# Editing a nanobody against an ArsR/SmtB family transcription factor

The nanobody covers a patch of helix and neighboring strand on an ArsR/SmtB family transcription factor from Gulosibacter, where positively charged side chains sit beside hydrophobic ones.

Target sequence: MSNSPALPSPARRGSGFAWPGRVGDEAISADAAAALADALAIVADTARIRILSLLASHDPRPMTVTELTEALGCSQATVSHHLKLLVAAEVVTVERAGNWRLYRPDADALGRLIASVSTHD

Starting nanobody: QVQLVESGGGLVQPGGSLRLSCAASGFTFSEYDMYWVRQAPGKGPEWLSHMFDIANKVKYTDSVKGRFTISRDNAKNTLYLQMNSLKPDDTAVYYCVAENWDNPEDTYWGQGTQVTVSS

Predicted starting complex, target first:
């Protein structure tokens, strides 16, 4: 799990589509819009925002599920589910150390996702 | 009883192709994250590809990206790894792994299938 294809950068794909408050050549396609909506929906969750903030505050040291569980006061199953969604959306990375999974934020990927709907470059 | 049985390994020349299969039983196949992991002699395990049970997402490590393709057939409870453009560095035992992220103790490994890439 050390490497995976990153989400396409909005700057590489997304700087070309028209959006309120920024220049674009053409409207977003239906497929690109669906992918963008899925990624944004994953981030738009109270618990997942809290996880991203906790990871960022702990960076550059990664966090385990146990540490996140203690910080959030949620069950391990709930935290693991949120982390899987964040990893799938490529805004969190996971590294394996023996039987443990170590989680880090991917600030560049998150920044690219948010920039796709930002009114300013 | 949970079982994962890999097959399709063998000896192949550099540049060749193989397709690995992993037959799964004893659990609800569609509800697990599935992986291919390889271990070369004297090295630690390398997690090559991850097929998420949600989000319709597949990820690959850089060393195999563009050459290997993971796929799953839920009707047959079978995971596949299509390996193209094989290199001597791909020589390893290849394992199918099923993982439940909600309960890490529900992680199952197959017995492995040997792939040898040699001229």
């Amino acid at each position: 799990m050390s490497n995976s294809p990153a989400l396409p950068s909005p700057a590489r794909r997304g700087s070309g589509f028209a959006w309120p408050g920024r220049v674009g050549d053409e409207a977003i396609s239906a497929d690109a819009a669906a992918a963008l909506a899925d990624a944004l929906a994953i981030v738009a969750d109270t618990a997942r925002i809290r996880i991203l903030s906790l990871l960022a505050s702990h960076d550059p040291r990664p966090m385990t599920v146990t540490e996140l569980t203690e910080a959030l006061g949620c069950s391990q199953a709930t935290v693991s589910h949120h982390l899987k969604l964040l990893v799938a959306a490529e805004v969190v990375t996971v590294e394996r150390a023996g039987n443990w999974r170590l989680y880090r934020p991917d600030a560049d990927a998150l920044g690219r996702l948010i920039a796709s709907v930002s009114t300013h470059d | 009883q949970v079982q994962l049985v890999e097959s399709g390994g063998g000896l192949v020349q550099p540049g060749g192709s193989l397709r690995l299969s992993c037959a799964a039983s004893g659990f609800t196949f569609s509800e697990y994250d599935m992986y291919w992991v390889r271990q070369a002699p004297g090295k630690g395990p390398e997690w090559l590809s991850h097929m998420f049970d949600i989000a319709n997402k597949v990820k690959y490590t850089d060393s195999v990206k563009g050459r290997f393709t993971i796929s799953r057939d839920n009707a047959k409870n079978t995971l596949y790894l299509q390996m193209n453009s094989l290199k001597p560095d791909d020589t390893a035992v290849y394992y199918c792994v099923a993982e439940n992220w909600d309960n890490p103790e529900d992680t199952y490994w197959g017995q492995g299938t040997q792939v040898t890439v040699s001229s």

The structures are modeled, so every effect on binding is a prediction rather than a measurement. Numbering runs sequentially along each chain, without an antibody numbering scheme. Edits are always in the binder, and each mutant is made from and compared with the baseline, the best design so far.

## 1. Positions 55 and 104

How is predicted binding affected by A55->L in CDR2 and P104->D in CDR3? Positively, and both edits enter the baseline.

Alanine only grazes the target's A88, whereas leucine packs on its L85. Proline skims the target's Q76 and R101. Aspartate hydrogen-bonds to the target's T66 and the backbones of V65 and T66, rests on W100, and pairs backbone to backbone with R101. Either new set of contacts could explain the gain.

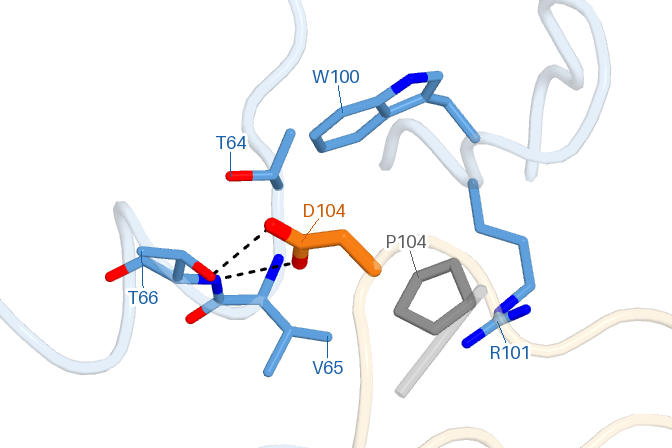
P104->D near the target's T64, V65, T66, W100 and R101, with the old side chain gray, the new one orange and target residues blue. Here and below, any dashes link polar atoms that lie close in one sampled model; the text counts only contacts that most of the models share.

## 2. Positions 100 and 106

Is predicted binding gained or reduced with N100->G and D106->I in CDR3? Sharply reduced.

In the baseline, the binder's N100 makes a backbone hydrogen bond with the target's R101, which the binder's D106 brushes. The mutant cannot be placed reliably. Glycine may loosen the loop, and isoleucine removes a negative charge near arginine.

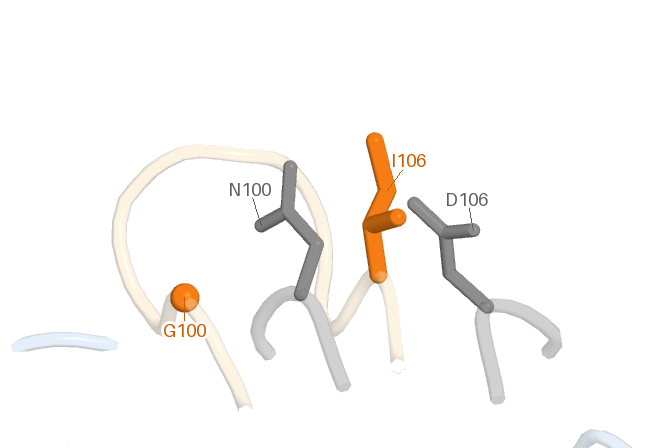
N100->G and D106->I, with no target residue near enough to draw.

## 3. Positions 33 and 55

Do D33->R in CDR1 and L55->R in CDR2 give the target a stronger predicted partner? No, a much weaker one.

The binder's D33 forms a salt bridge with the target's K84, and its L55 lies against the target's L85. No dependable pose emerges for the mutant, plausibly because one arginine repels the lysine while the other brings charge to a hydrophobic contact.

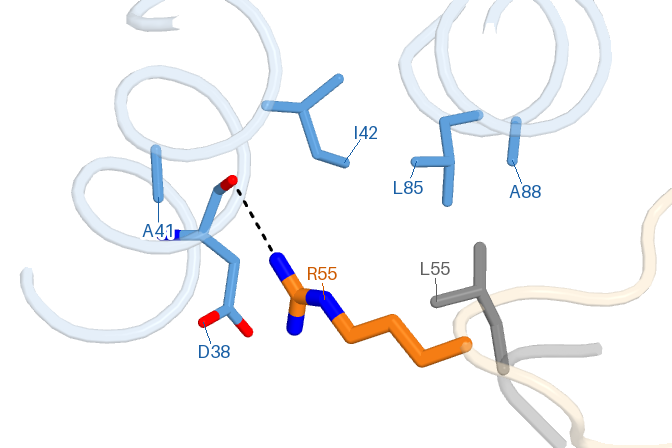
L55->R near the target's D38, A41, I42, L85 and A88.

## 4. Positions 54 and 102

With I54->L in CDR2 and D102->Y in CDR3, is modeled binding increased, decreased or unchanged? Decreased.

The binder's I54 leans on the target's K84 and L85, while its D102 rests on A77 and hydrogen-bonds with Q76 and S80. The mutant's placement is uncertain. Tyrosine may be too bulky for this polar spot, though leucine's different branching could also matter.

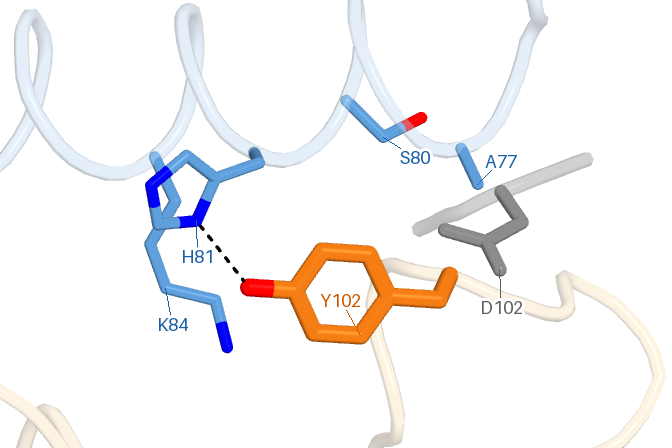
D102->Y beside the target's A77, S80, H81 and K84.

## 5. Positions 55 and 104

How do L55->G and D104->P affect expected binding? Negatively.

Glycine gives up leucine's packing on the target's L85. Proline loses aspartate's hydrogen bonds and only skims the target's R101, and the binder's E99 stops packing on that arginine. The mutant keeps a pose but sheds the contacts gained in mutant 1, which probably explains the decline.

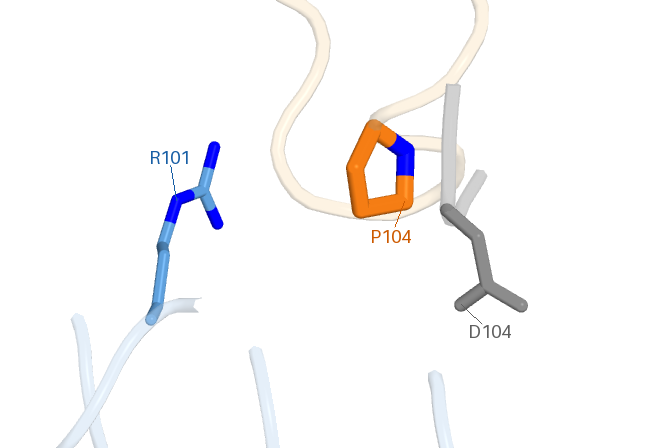
D104->P beside the target's R101.

## 6. Positions 103 and 104

Is modeled binding gained or reduced with N103->K and D104->K in CDR3? Neither; it is about the same, and the baseline stays.

The binder's N103 loses its backbone hydrogen bond with the target's R101, and position 104 loses its hydrogen-bond network. Neither lysine makes a lasting contact. The contacts do not explain the even result, which warns against treating D104 as essential.

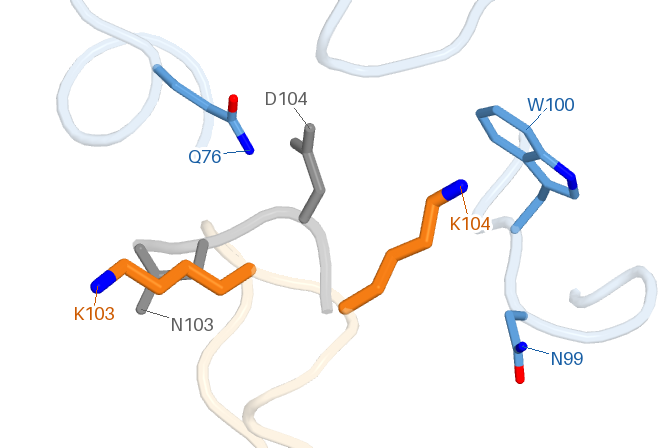
N103->K and D104->K near the target's Q76, N99 and W100.

## 7. Positions 35 and 99

Would Y35->F in CDR1 and E99->S in CDR3 make a stronger partner in the model? No, a far weaker one.

The binder's Y35 hydrogen-bonds to the target's R96, and its E99 forms salt bridges with R96 and R101. The edits remove a hydroxyl and a negative charge, and no trustworthy pose remains. Losing an acid that serves two arginines seems the likelier cause, but it is not tested alone.

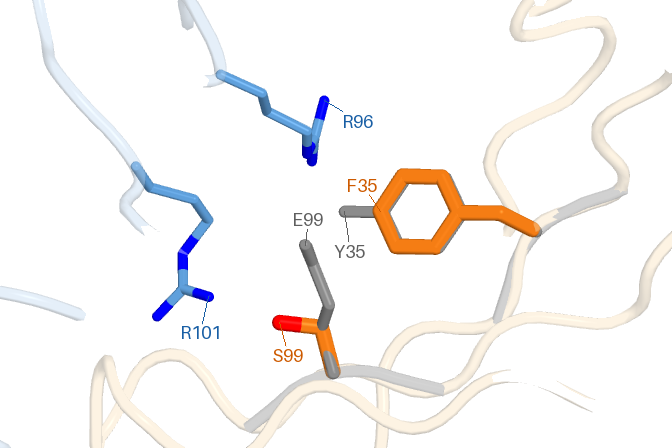
Y35->F and E99->S with the target's R96 and R101.

## 8. Positions 52 and 53

Do F52->W and D53->Q in CDR2 increase predicted binding, decrease it or leave it unchanged? They decrease it greatly.

The binder's F52 sits against the target's K84, V87 and A88, and its D53 pairs with K84's charge. The model cannot settle on a pose. A larger ring or a longer neighbor may crowd the helix.

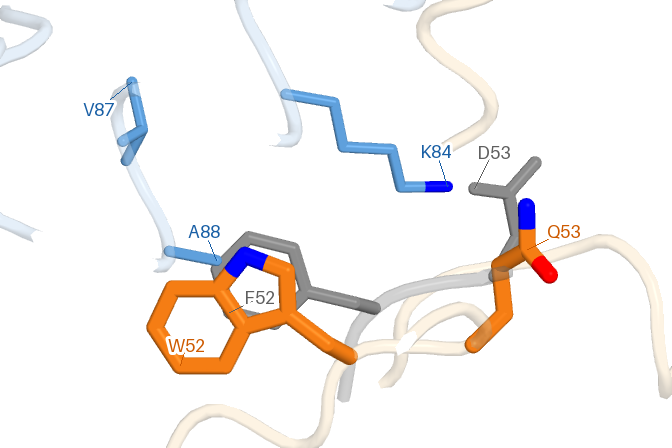
F52->W and D53->Q near the target's K84, V87 and A88.

## 9. Positions 53 and 57

How is computed binding affected by D53->E and K57->H in CDR2? Very negatively.

In the baseline, the binder's D53 forms a salt bridge with the target's K84, and its K57 rests on A88. The mutant has no reliable placement, although glutamate keeps the charge. Its extra length, or histidine's rigid ring, may fit poorly.

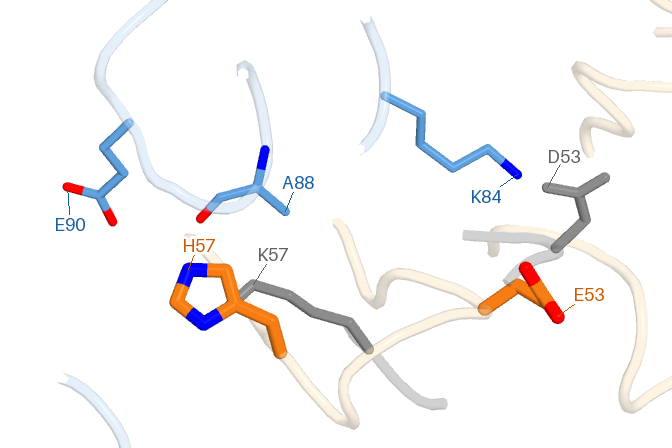
D53->E and K57->H near the target's K84, A88 and E90.

## 10. Positions 35 and 105

Is binding expected to be gained or reduced with Y35->D in CDR1 and E105->W in CDR3? Neither; it is essentially unchanged, so the baseline stands.

Aspartate replaces tyrosine's hydrogen bond to the target's R96 with a salt bridge. Tryptophan still packs on the target's W100 but loses glutamate's hydrogen bond there and its contact with N99. The binder's H50 and K57 gain hydrogen bonds to the target's R96 and A88 backbone, respectively. Gains and losses may cancel.

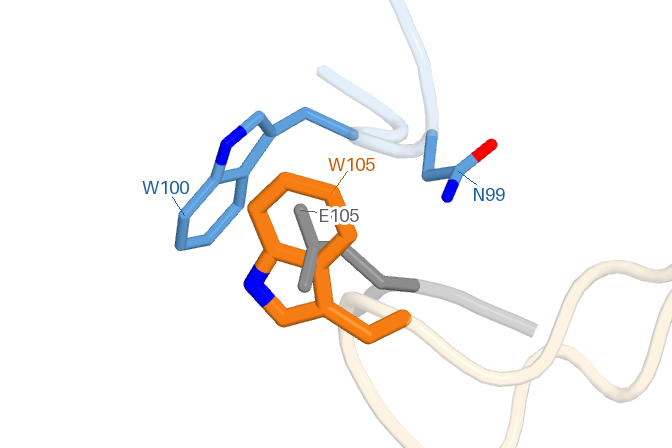
E105->W beside the target's N99 and W100.

## 11. Positions 101 and 104

Do W101->D and D104->P in CDR3 offer the target a stronger predicted partner? No, a considerably weaker one.

The binder's W101 nestles among the target's K84, V87, V94, R101 and Y103, a largely nonpolar surface unsuited to a small acid. D104's hydrogen-bonding groups also go, and the pose becomes unreliable. Other designs hold a pose with proline at 104, so suspicion falls mainly on losing tryptophan.

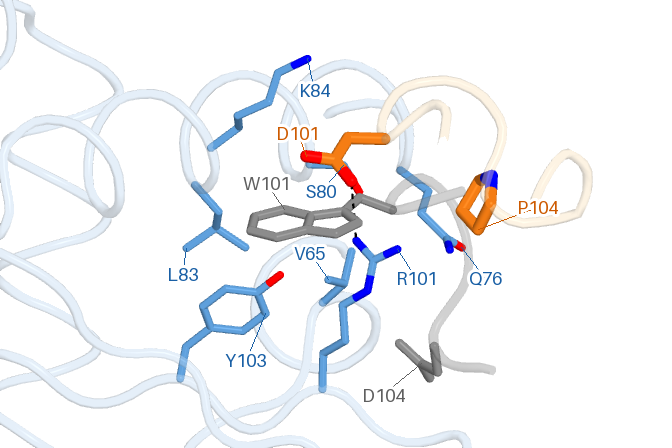
W101->D and D104->P near the target's V65, L83, K84, R101 and Y103.

## 12. Positions 100 and 104

With N100->P and D104->P, is expected binding increased, decreased or unchanged? Steeply decreased.

Both original binder residues make backbone hydrogen bonds with the target's R101. Proline lacks a backbone NH and restricts the chain, so two of them may distort CDR3. No convincing pose is found.

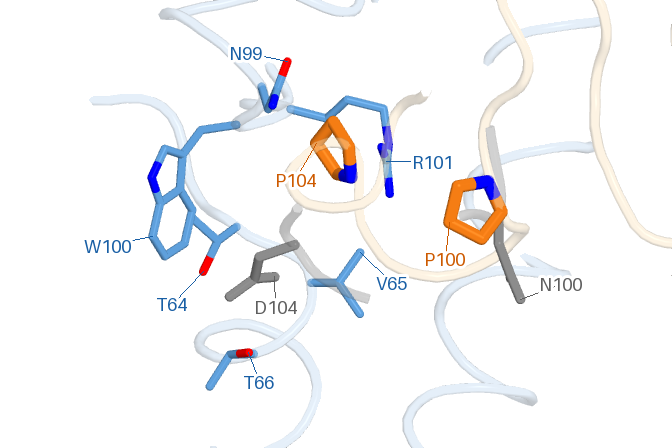
N100->P and D104->P near the target's T66, N99, W100 and R101.

## 13. Positions 33 and 54

What do D33->Q and I54->Y do to predicted binding? They weaken it severely.

Glutamine cannot reproduce D33's salt bridge with the target's K84, and tyrosine adds bulk where isoleucine meets the target's K84 and L85. Either could explain why the mutant cannot be positioned with confidence.

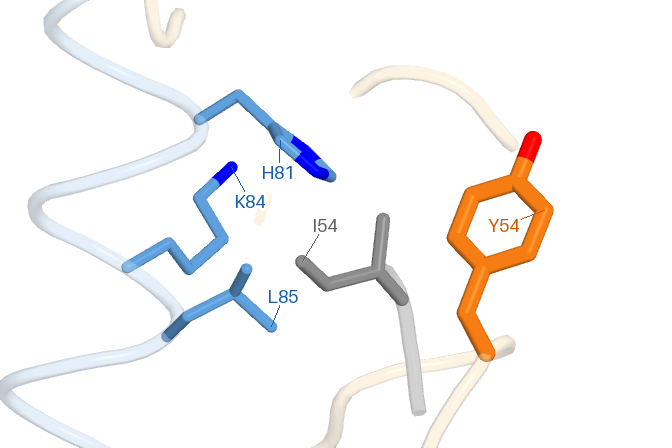
I54->Y near the target's H81, K84 and L85.

## 14. Positions 53 and 103

Is computed binding gained or reduced with D53->G and N103->Y? Gained, and both edits join the baseline.

Glycine gives up the salt bridge and only brushes the target's K84, while tyrosine keeps the backbone hydrogen bond with the target's R101. The binder's L55 now packs on K84, and its K59 rests on the target's A88 and hydrogen-bonds to that backbone. The binder's F52 leaves K84, and its I54 leaves K84 and L85. Glycine may let CDR2 resettle, but neither edit can take sole credit.

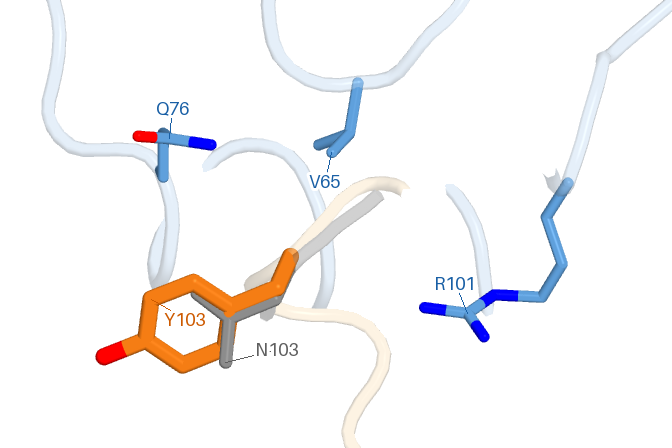
N103->Y near the target's V65, Q76 and R101.

## 15. Positions 103 and 106

Are Y103->F and D106->G in CDR3 predicted to make a stronger partner? No, a far weaker one.

The binder's Y103 bonds to the target's R101 through a backbone hydrogen bond, and its D106 lightly touches that arginine. The mutant lacks a credible pose, which these contacts do little to explain. As in mutant 2, the acid at 106 is lost, so it may help shape the loop.

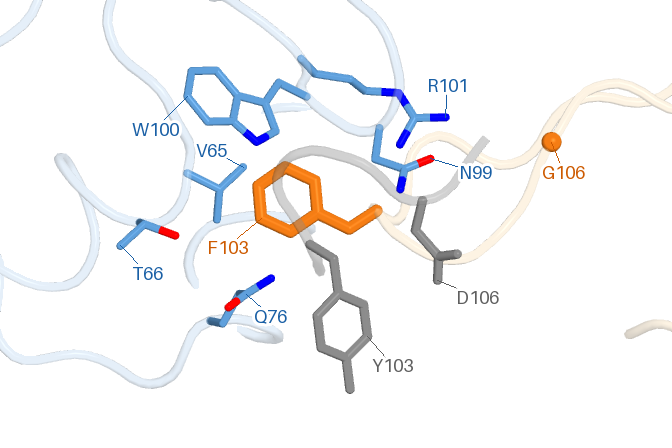
Y103->F and D106->G near the target's V65, T66, Q76, W100 and R101.

## 16. Positions 35 and 57

With Y35->V and K57->L, is modeled binding increased, decreased or unchanged? Increased, and both edits are kept.

Valine loses the hydrogen bond and only grazes the target's R96. Leucine trades lysine's packing on the target's A88 for light contact with L85 and A88. The gains lie elsewhere: the binder's H50 hydrogen-bonds to R96, its F52 returns to K84, and its D106 makes a backbone hydrogen bond with R101. As in mutant 10, a smaller residue at 35 may give H50 room.

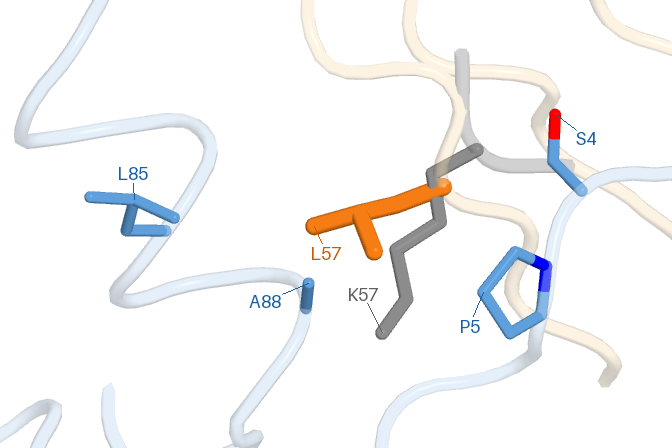
K57->L near the target's S4, P5, L85 and A88.

## What this target wants

Mutant 16 is the best design overall, carrying Y35->V, D53->G, A55->L, K57->L, N103->Y and P104->D. It is predicted to bind far better than the starting nanobody, with moderate confidence in the interface.

Final nanobody: QVQLVESGGGLVQPGGSLRLSCAASGFTFSEYDMVWVRQAPGKGPEWLSHMFGILNLVKYTDSVKGRFTISRDNAKNTLYLQMNSLKPDDTAVYYCVAENWDYDEDTYWGQGTQVTVSS

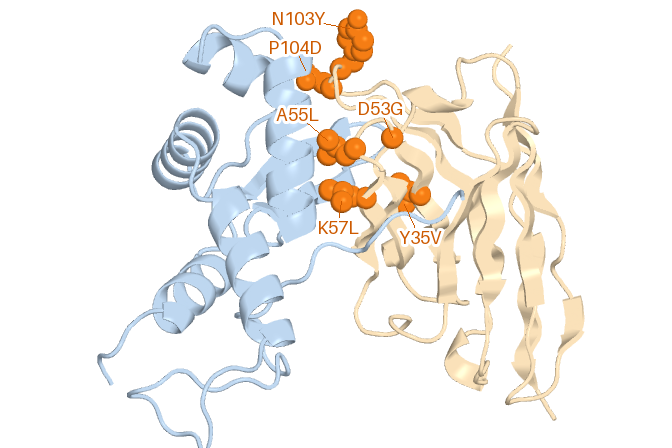
The final complex, with the target pale blue, the binder pale orange and side chains that differ from the start as orange spheres.

The predictions favor acids facing the target's basic residues: binder D33 against K84, and binder E99 against R96 and R101. They favor a large aromatic at binder position 101, covering the target's L83, V87, V94 and Y103, with hydrophobic F52 and L55 along the helix carrying K84.

In the binder's CDR3, they favor keeping N100, D102 and D106 within a loop that hydrogen-bonds extensively to the target. Aspartate at 104 suits the target's T66, although lysine is tolerated in one pairing. Smaller residues at binder positions 35 and 53 appear in improved designs, so not every polar contact needs preserving.

The predictions disfavor neutralizing or reversing the acids at 33 and 99, replacing the binder's W101 with an acid, enlarging its residues 52, 54 or 102, and putting glycine or proline at 100. Because every mutant carries a pair of edits, each single-position preference remains an inference.